Researcher: The target is an HD domain-containing protein from the DPANN group of archaea, possibly just one domain of it. Where does the binder sit?

Modeller: Against two helices and the loops beside them. All structures and outcomes here are computed, not measured, so real binding may differ.

Researcher: The target sequence is: MVFKRKLTKEEVRVLEKIIEFVEEKHHRAEGHDYSHVLEVCKHAIEISRKIREPVDPFVMLGGALLHDIGRVGAKTGRFHGIDGASRAEEFLESLVKNTTTIHRITRIIVRHTPTSHIPPQSTEEKVISDADDIERLGFMGMIRGIMGKKGTMEEIIEDRIHKRLGDYDRLFFNVSKKLALPHFKETTQVSKTLKKKLKERLSEIKEIESYKVIKDEEK

The starting design, a 91-residue minibinder, is: SIEAILEEAERILDRIEANPGNSDESFEQLFRLAALVIKRSPFHGAALARYIIAMPSLSPRVRDRGLYKASEEAGVNIDDLKALVERELRR

Modelled complex:
């Protein structure tokens, strides 16, 4: 199913302003770069065209473009959705007269991440949640998920494996599952390989630690 | 700013995760931060309050006291605050 309606000229103008804002803010490529935002937009469009539920194209695209604005320069890991929604609201107040429309967009931003503990409700919210989940899957999604994490290699990799394997099950739409499946197969393959390599690494460490020459005979 | 408030909330959550058995004071601080966000943006403040309420180490007694104090601090009716938080809870 295609969009129920076309964007108005004013909506296009506002979206162009949103694009300028987002591109400027994500310019520095801090692990949540502009290319990720554009891929989420692409997935959102693909999903919205194939589902039965109607989607407001302005709300959906505004939400997709702004969904990660709270990750730029911010240290708020758990609350990047709320922080991003606040930044988006401030920005949109001068551009969008209808406060209901602004809040539909900011709800997408709050609810796009499972860390908010507030699940998506609207069709647009579910579309953006699914689009973002697809971007977290696959080889590139695994790499992006590791970037900037702190901890031992083992801790970071085990955490990523756990979270990424759960992302597929959170998908709302069947079309999203079809789009995600090749990426999820890559995630499964990478996870299996990483688990094997971590196990081998642990065995090597235990073998070295049991070697008495280093620990006992030197003193 | 809301960003600064959320950064402080992150630090408090880190303390709660480090010592969940002795966290009542930290939860009270989180609800005070939620009140500050509610004053600036009721929807975003309700989203923060929803996150706090979902935490497994939060006792019902500290939750109820925290929501009441947040309503007083934010200058909103407690039943209106509960309704706003409940609206964010619905799926």
């Amino acid at each position: 199913m295609v969009f129920k309606r076309k964007l108005t000229k004013e909506e296009v103008r506002v979206l162009e302003k949103i694009i300028e804002f987002v591109e400027e803010k994500h310019h520095r490529a801090e692990g949540h770069d502009y290319s990720h935002v554009l891929e989420v937009c692409k997935h959102a469009i693909e999903i919205s065209r194939k589902i039965r539920e109607p989607v407001d194209p302005f709300v959906m695209l505004g939400g997709a473009l702004l969904h990660d604005i709270g990750r730029v320069g911010a240290k708020t890991g758990r609350f990047h959705g709320i922080d991003g929604a606040s930044r988006a609201e401030e920005f949109l107040e001068s551009l969008v007269k209808n406060t209901t429309t602004i809040h539909r967009i900011t709800r997408i931003i709050v609810r796009h991440t499972p860390t908010s503990h507030i699940p998506p409700q609207s069709t647009e919210e579910k579309v953006i949640s699914d689009a973002d989940d697809i971007e977290r899957l696959g080889f590139m999604g695994m790499i992006r998920g590791i970037m900037g994490k702190k901890g031992t290699m083992e801790e970071i990799i085990e955490d990523r494996i756990h979270k990424r394997l759960g992302d597929y099950d959170r998908l709302f739409f069947n079309v999203s599952k079809k789009l995600a499946l090749p990426h999820f197969k890559e995630t499964t393959q990478v996870s299996k390989t990483l688990k094997k390599k971590l196990k081998e690494r642990l065995s090597e460490i235990k073998e070295i630690e049991s070697y008495k020459v280093i620990k006992d005979e030197e003193k | 700013s809301i960003e600064a408030i959320l950064e402080e909330a992150e630090r408090i959550l880190d303390r709660i995760e480090a010592n969940p058995g002795n966290s009542d004071e930290s939860f009270e601080q989180l609800f005070r931060l939620a009140a500050l966000v509610i004053k600036r943006s009721p929807f975003h403040g309700a989203a923060l309050a929803r996150y706090i309420i979902a935490m497994p180490s939060l006792s019902p007694r500290v939750r109820d006291r925290g929501l009441y104090k947040a309503s007083e601090e934010a200058g909103v009716n407690i039943d209106d605050l509960k309704a706003l938080v409940e609206r964010e809870l619905r799926r």

What does L13V… or rather, in full, L13→V + A54→Y, in binder helices 1 and 3, do?

Modeller: It scores level with the starting design, which remains the parent, our best so far. V13 rests on target R78 and F79 as leucine does. Y54, for all its size, only grazes target H117, which alanine packs against.

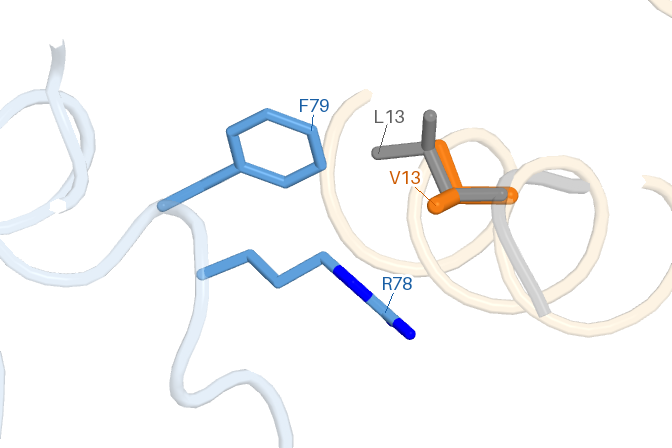
L13→V beside target R78 and F79, with the old side chain gray, the new one orange and target residues blue. The close-ups each come from a single predicted structure, whose polar contacts are dashed; some don't hold up in repeat predictions, and the text doesn't count them.

Researcher: What about Y51→Q, in helix 3?

Modeller: It is predicted to strengthen binding and becomes the parent. Tyrosine lies against target R78, F79, S116 and H117. Glutamine packs on F79, I82 and S116 and hydrogen-bonds to the backbone of R78 and T115. Its amide probably helps by linking two target segments.

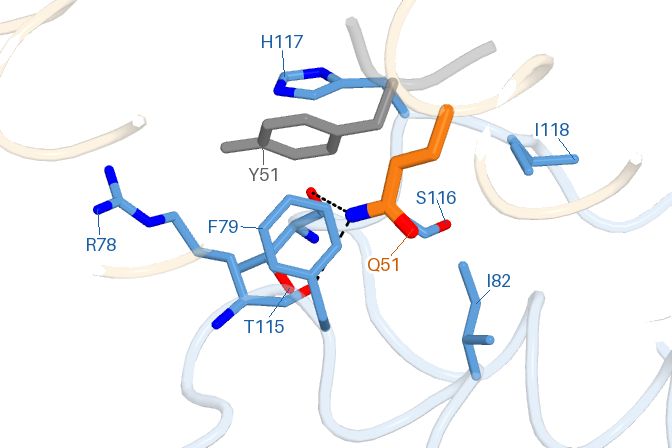
Y51→Q among target R78, F79, I82, T115 and S116.

Researcher: And E10→F, in helix 1?

Modeller: That candidate scores far below the parent and is dropped. Glutamate forms a salt bridge with target R78 and a hydrogen bond to its backbone. A phenyl ring can supply neither, which may be why no reliable bound arrangement emerges.

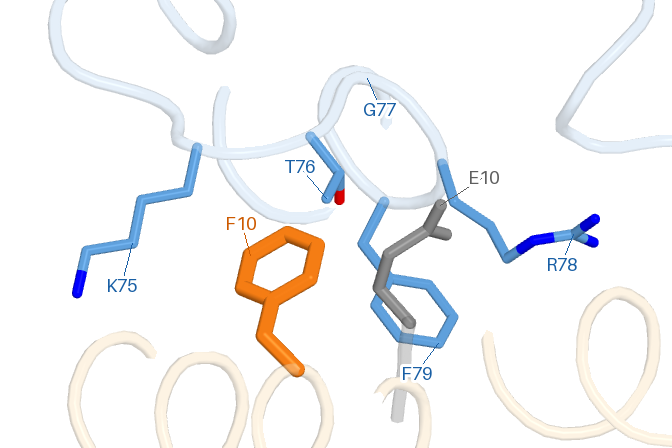
E10→F by target T76, G77 and R78.

Researcher: How does E10→D + H44→F fare?

Modeller: The pair is expected to enhance affinity, and both edits carry forward. The shorter D10 keeps the salt bridge, adds a hydrogen bond from its own backbone to target R78, and touches F79. In helix 3, F44 gives up histidine's hydrogen bond to target E89 but extends its packing from A85, S86 and E89 to I82 and T106. A nonpolar ring plausibly suits that patch, though either edit could account for the gain.

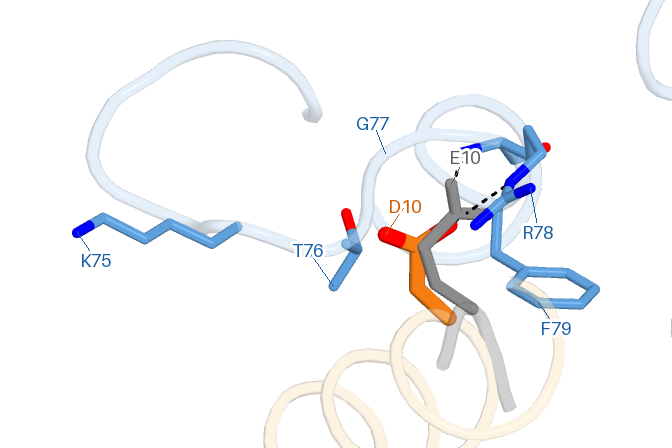
E10→D by target T76, G77, R78 and F79.

Researcher: What happens with F43→Y + R50→N, both in helix 3?

Modeller: This candidate is superior by the score and is the new parent. F43 touches target H103, whereas Y43 lies on R107 and V110 and hydrogen-bonds to R111. Arginine at 50 bonds to the target backbone at H117 and packs on I118; asparagine loses the packing but bonds to the backbone at both S116 and H117. The added polar contacts may help, but the edits can't be credited separately.

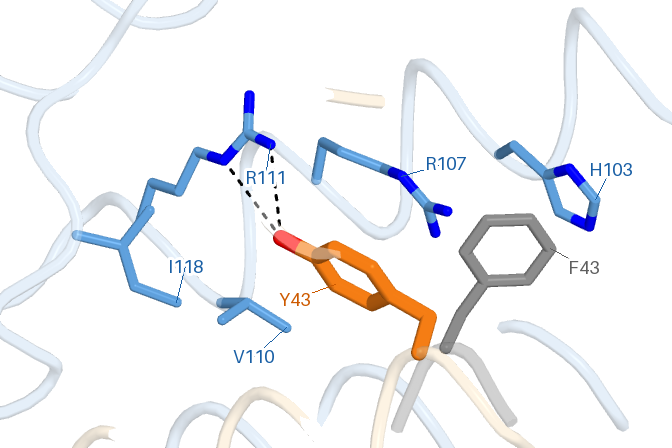
F43→Y near target H103, R107, V110 and R111.

Researcher: And E7→R + Y43→E?

Modeller: Predicted binding is about unchanged, so the parent stays. In helix 1, R7 keeps glutamate's contact with target K75 but leaves T76. E43 trades tyrosine's contacts for target H103, and binder N50 loses both hydrogen bonds. Those interactions seem dispensable, unless new contacts elsewhere compensate.

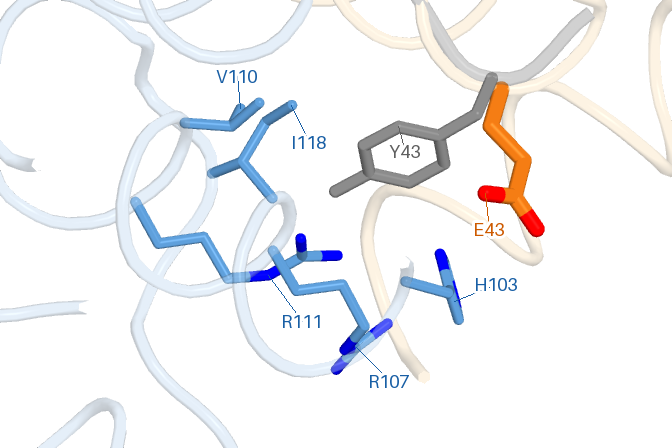
Y43→E near target H103, R107, V110 and R111.

Researcher: What does L13→W do?

Modeller: It is predicted to weaken binding and isn't kept. Tryptophan touches target R78 and F79 just as leucine does, so local contacts don't explain the loss. Farther away, binder L89 and R91 each lose a hydrogen bond, perhaps because the bulky ring shifts the binder.

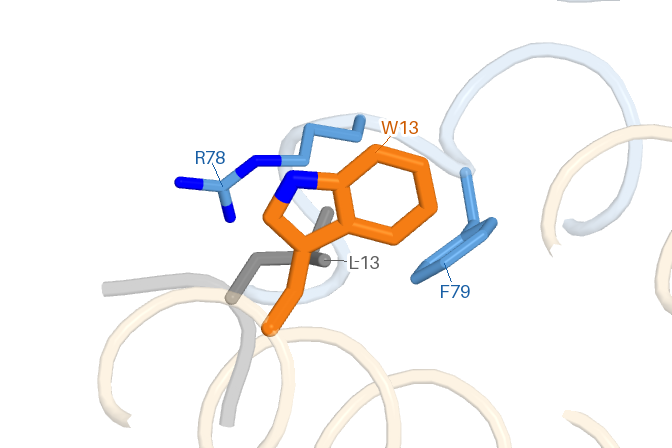
L13→W beside target R78 and F79.

Researcher: How about E7→L + L48→E?

Modeller: It is far inferior by the score, and the parent stands. No dependable pose is found. In the parent, E7 lies on target K75 and T76, while L48, in helix 3, packs on F79. Placing a charge against that nonpolar ring could be costly, but neither edit is isolated.

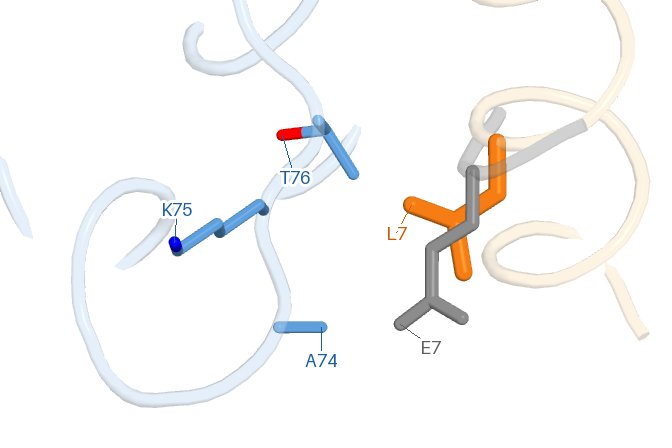
E7→L by target A74, K75 and T76.

Researcher: And F44→S + L89→I, in helices 3 and 5?

Modeller: This is expected to reduce affinity sharply, so it is discarded. Serine only brushes target I82, A85, S86 and E89, and misses T106 and V110, all of which phenylalanine covers. Binder I89 retains a backbone hydrogen bond to target Q121 but loses leucine's bond to R111 and packing on I118. Uncovering the patch under F44 is a likely cost, though both edits may contribute.

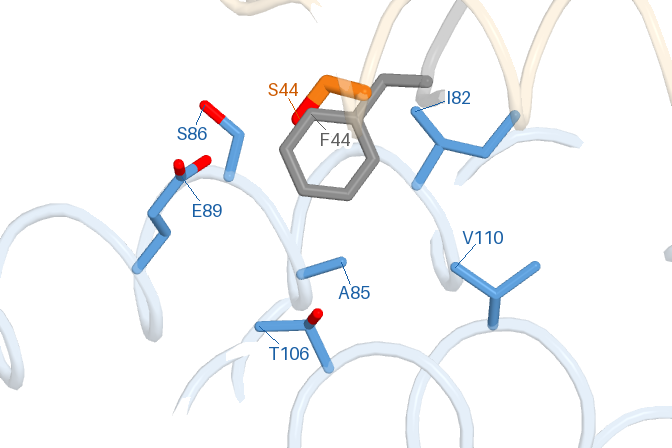
F44→S facing target I82, A85, S86, E89, T106 and V110.

Researcher: What about I2→E, at the start of helix 1?

Modeller: It scores below the parent and is set aside. Isoleucine hardly reaches target S86, while glutamate hydrogen-bonds to it. The contacts don't account for this result, and an extra hydrogen bond is no guarantee of improvement.

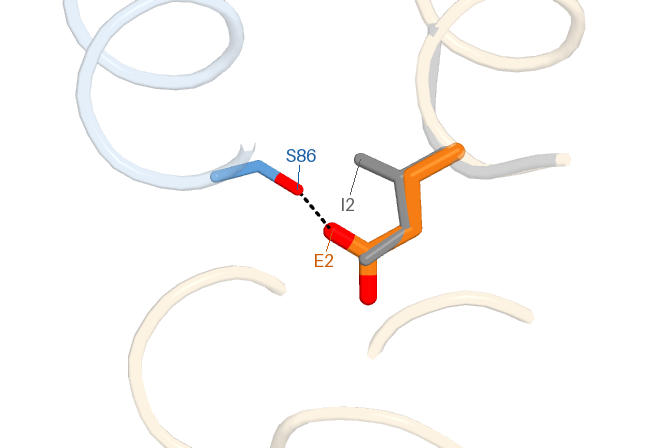
I2→E beside target S86.

Researcher: How does D10→Y do?

Modeller: It is predicted to diminish binding greatly, and D10 stays. Tyrosine keeps only the contact with target F79, losing T76, G77 and every bond to R78. Binder L6 also comes off target T76 and F79. Together with the phenylalanine result, this suggests that the loop favors a carboxylate over a ring.

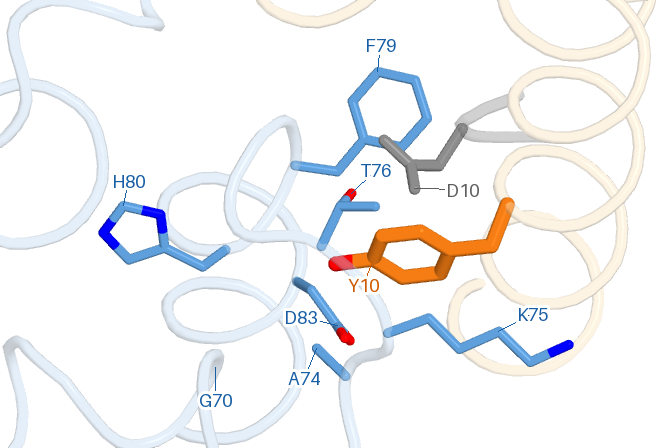
D10→Y near target K75, T76, F79 and D83.

Researcher: And A9→V + L89→A?

Modeller: That candidate falls far below the parent by the score and isn't kept. In helix 1, V9 still touches target F79, but binder D10 loses its hydrogen bond to the target's R78 backbone, so the branched side chain may crowd the loop. A89 has no stable contact, whereas leucine engages target R111, I118 and Q121. This pair alone can't apportion the loss.

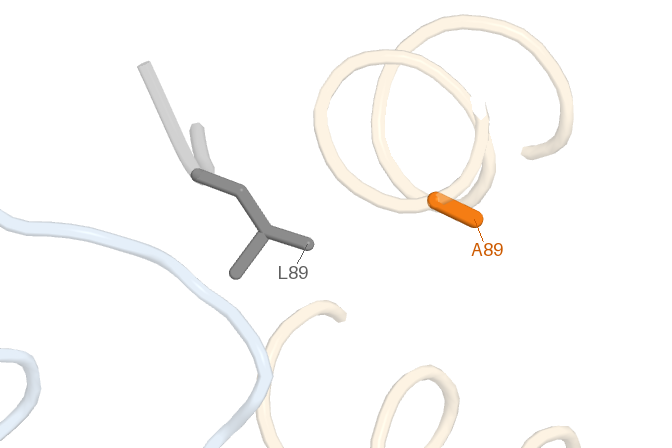
L89→A with the old binder laid onto the new pose and no target residue near enough to draw.

Researcher: What comes of E17→D + Q51→L?

Modeller: Binding is predicted to weaken substantially, so the parent is retained. D17, in helix 1, preserves glutamate's salt bridge with target R78. L51 still packs on target F79, but has no amide to bond with the backbone of R78 and T115. That makes it the likelier cause, although the edits come together.

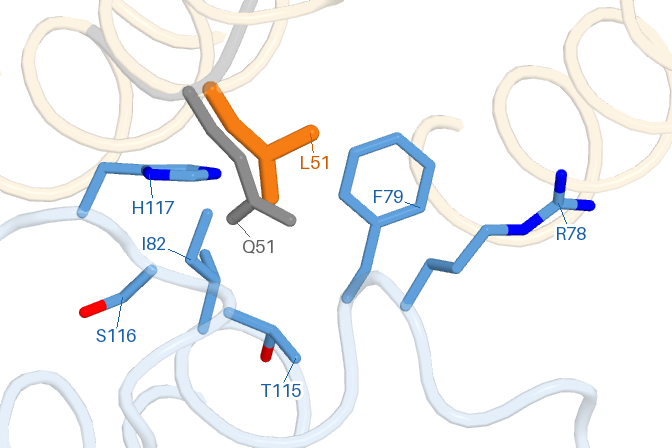
Q51→L among target R78, F79, I82, T115 and S116.

Researcher: And L89→A by itself?

Modeller: It is expected to reduce affinity, and leucine stays. Alanine merely skims target P119, losing the packing on I118 and the bonds to R111 and Q121. Those bonds come from the binder's backbone, so leucine's side chain may hold it in place. The drop is smaller than with A9→V included, implying that valine adds a cost there.

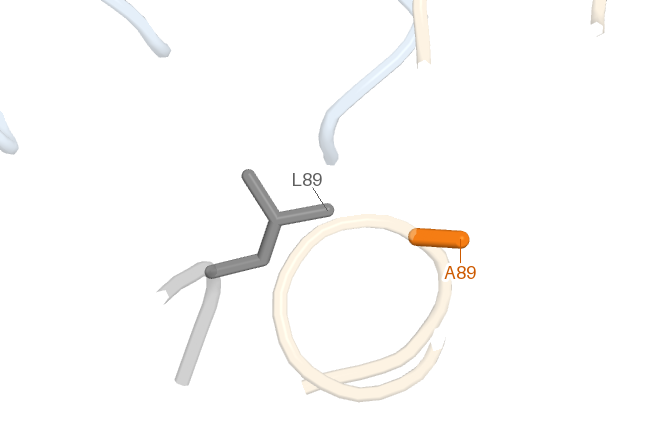
L89→A, shown by overlaying the old binder on the new pose, with no target residue close enough to appear.

Researcher: How does I2→T + L13→K compare?

Modeller: It is inferior by the score and goes no further. T2, like isoleucine, scarcely meets target S86. K13 keeps target F79 but leaves R78, and binder L6 loses T76 and F79. Repulsion between lysine and the target's arginine is plausible, but T2 may contribute too.

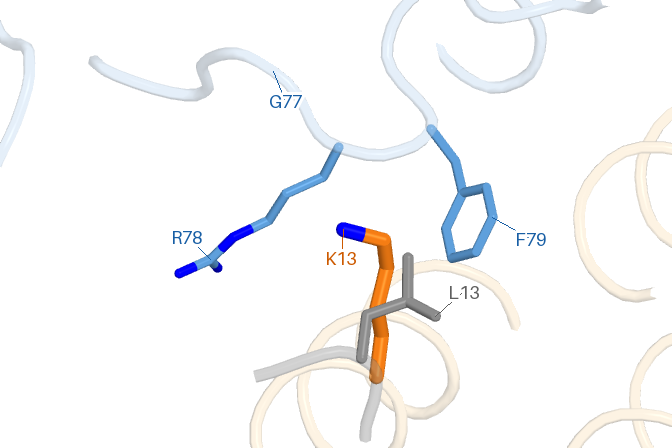
L13→K by target G77, R78 and F79.

Researcher: What about D10→E + L48→V?

Modeller: The pair scores about even with the parent, which remains. E10 leaves target T76 but keeps the R78 salt bridge and bonds to the backbone of R78 and F79. V48 retains leucine's contact with target F79 and adds I82. Each edit preserves its position's chemistry, which probably explains the tolerance.

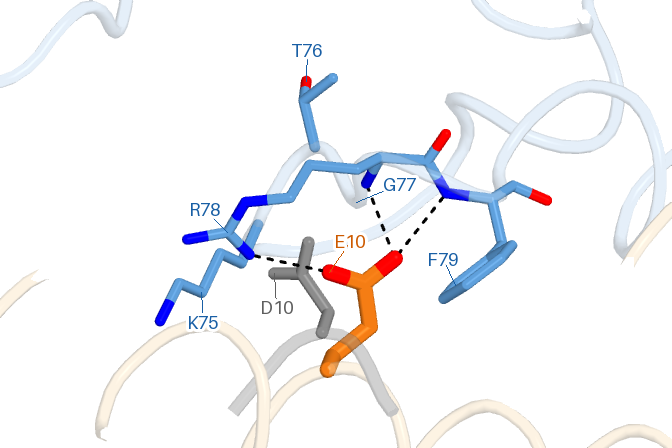
D10→E by target T76, G77, R78 and F79.

Researcher: And L13→V on its own?

Modeller: Expected affinity is much the same, and the parent keeps leucine. Valine still packs on target R78 and F79, so a smaller aliphatic side chain appears sufficient.

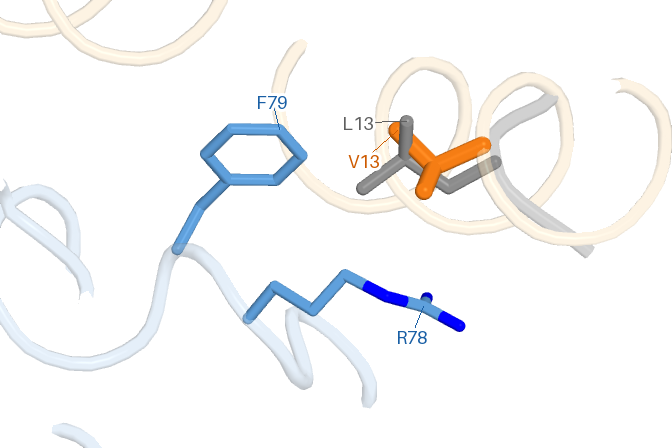
L13→V against target R78 and F79.

Researcher: What does L13→F + Y43→H give?

Modeller: It makes no clear difference to the score, and neither edit is kept. F13 touches target R78 but no longer F79. H43 moves from target R107, V110 and R111 to H103, and binder N50 loses its hydrogen bonds while gaining I118. As with E43, tyrosine's contacts look replaceable.

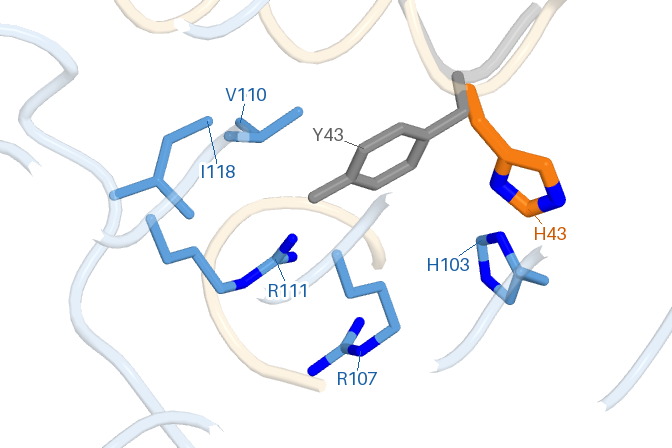
Y43→H near target H103, R107, V110 and R111.

Researcher: Which design is best overall?

Modeller: The one carrying E10→D + F43→Y + H44→F + R50→N + Y51→Q. It scores far above the starting design, and its interface is confidently predicted.

Its sequence is: SIEAILEEADRILDRIEANPGNSDESFEQLFRLAALVIKRSPYFGAALANQIIAMPSLSPRVRDRGLYKASEEAGVNIDDLKALVERELRR

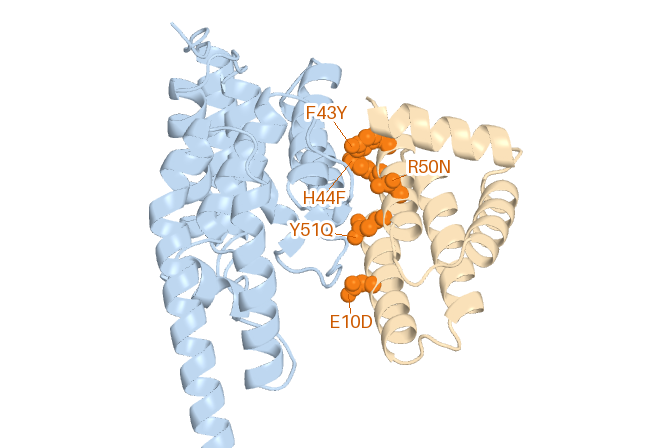
The final complex, with the target pale blue, the binder pale orange and side chains that differ from the start as orange spheres.

Researcher: So what does this target want from a binder?

Modeller: The predictions favor an interface centered on target R78 and F79. Binder position 10 does best with an acid, aspartate or glutamate, to engage R78's charge and backbone, supported by salt bridges from D14 and E17. Around target F79 sit nonpolar binder residues: L6, a small A9, and leucine or valine at 13 and 48.

Glutamine is favored at binder position 51, bridging the target backbone at R78 and T115. Phenylalanine at 44 covers the target's helical patch from I82 to V110, though the evidence comes from paired edits. Leucine at 89 holds the edge near target I118. Y43 and N50 arrive together with a gain, but their hydrogen bonds appear less essential.

The predictions argue against aromatic rings at binder position 10, tryptophan at 13, glutamate at 2 and alanine at 89. On the weaker evidence of pairs, also avoid valine at 9, lysine at 13, serine at 44, glutamate at 48 and leucine at 51.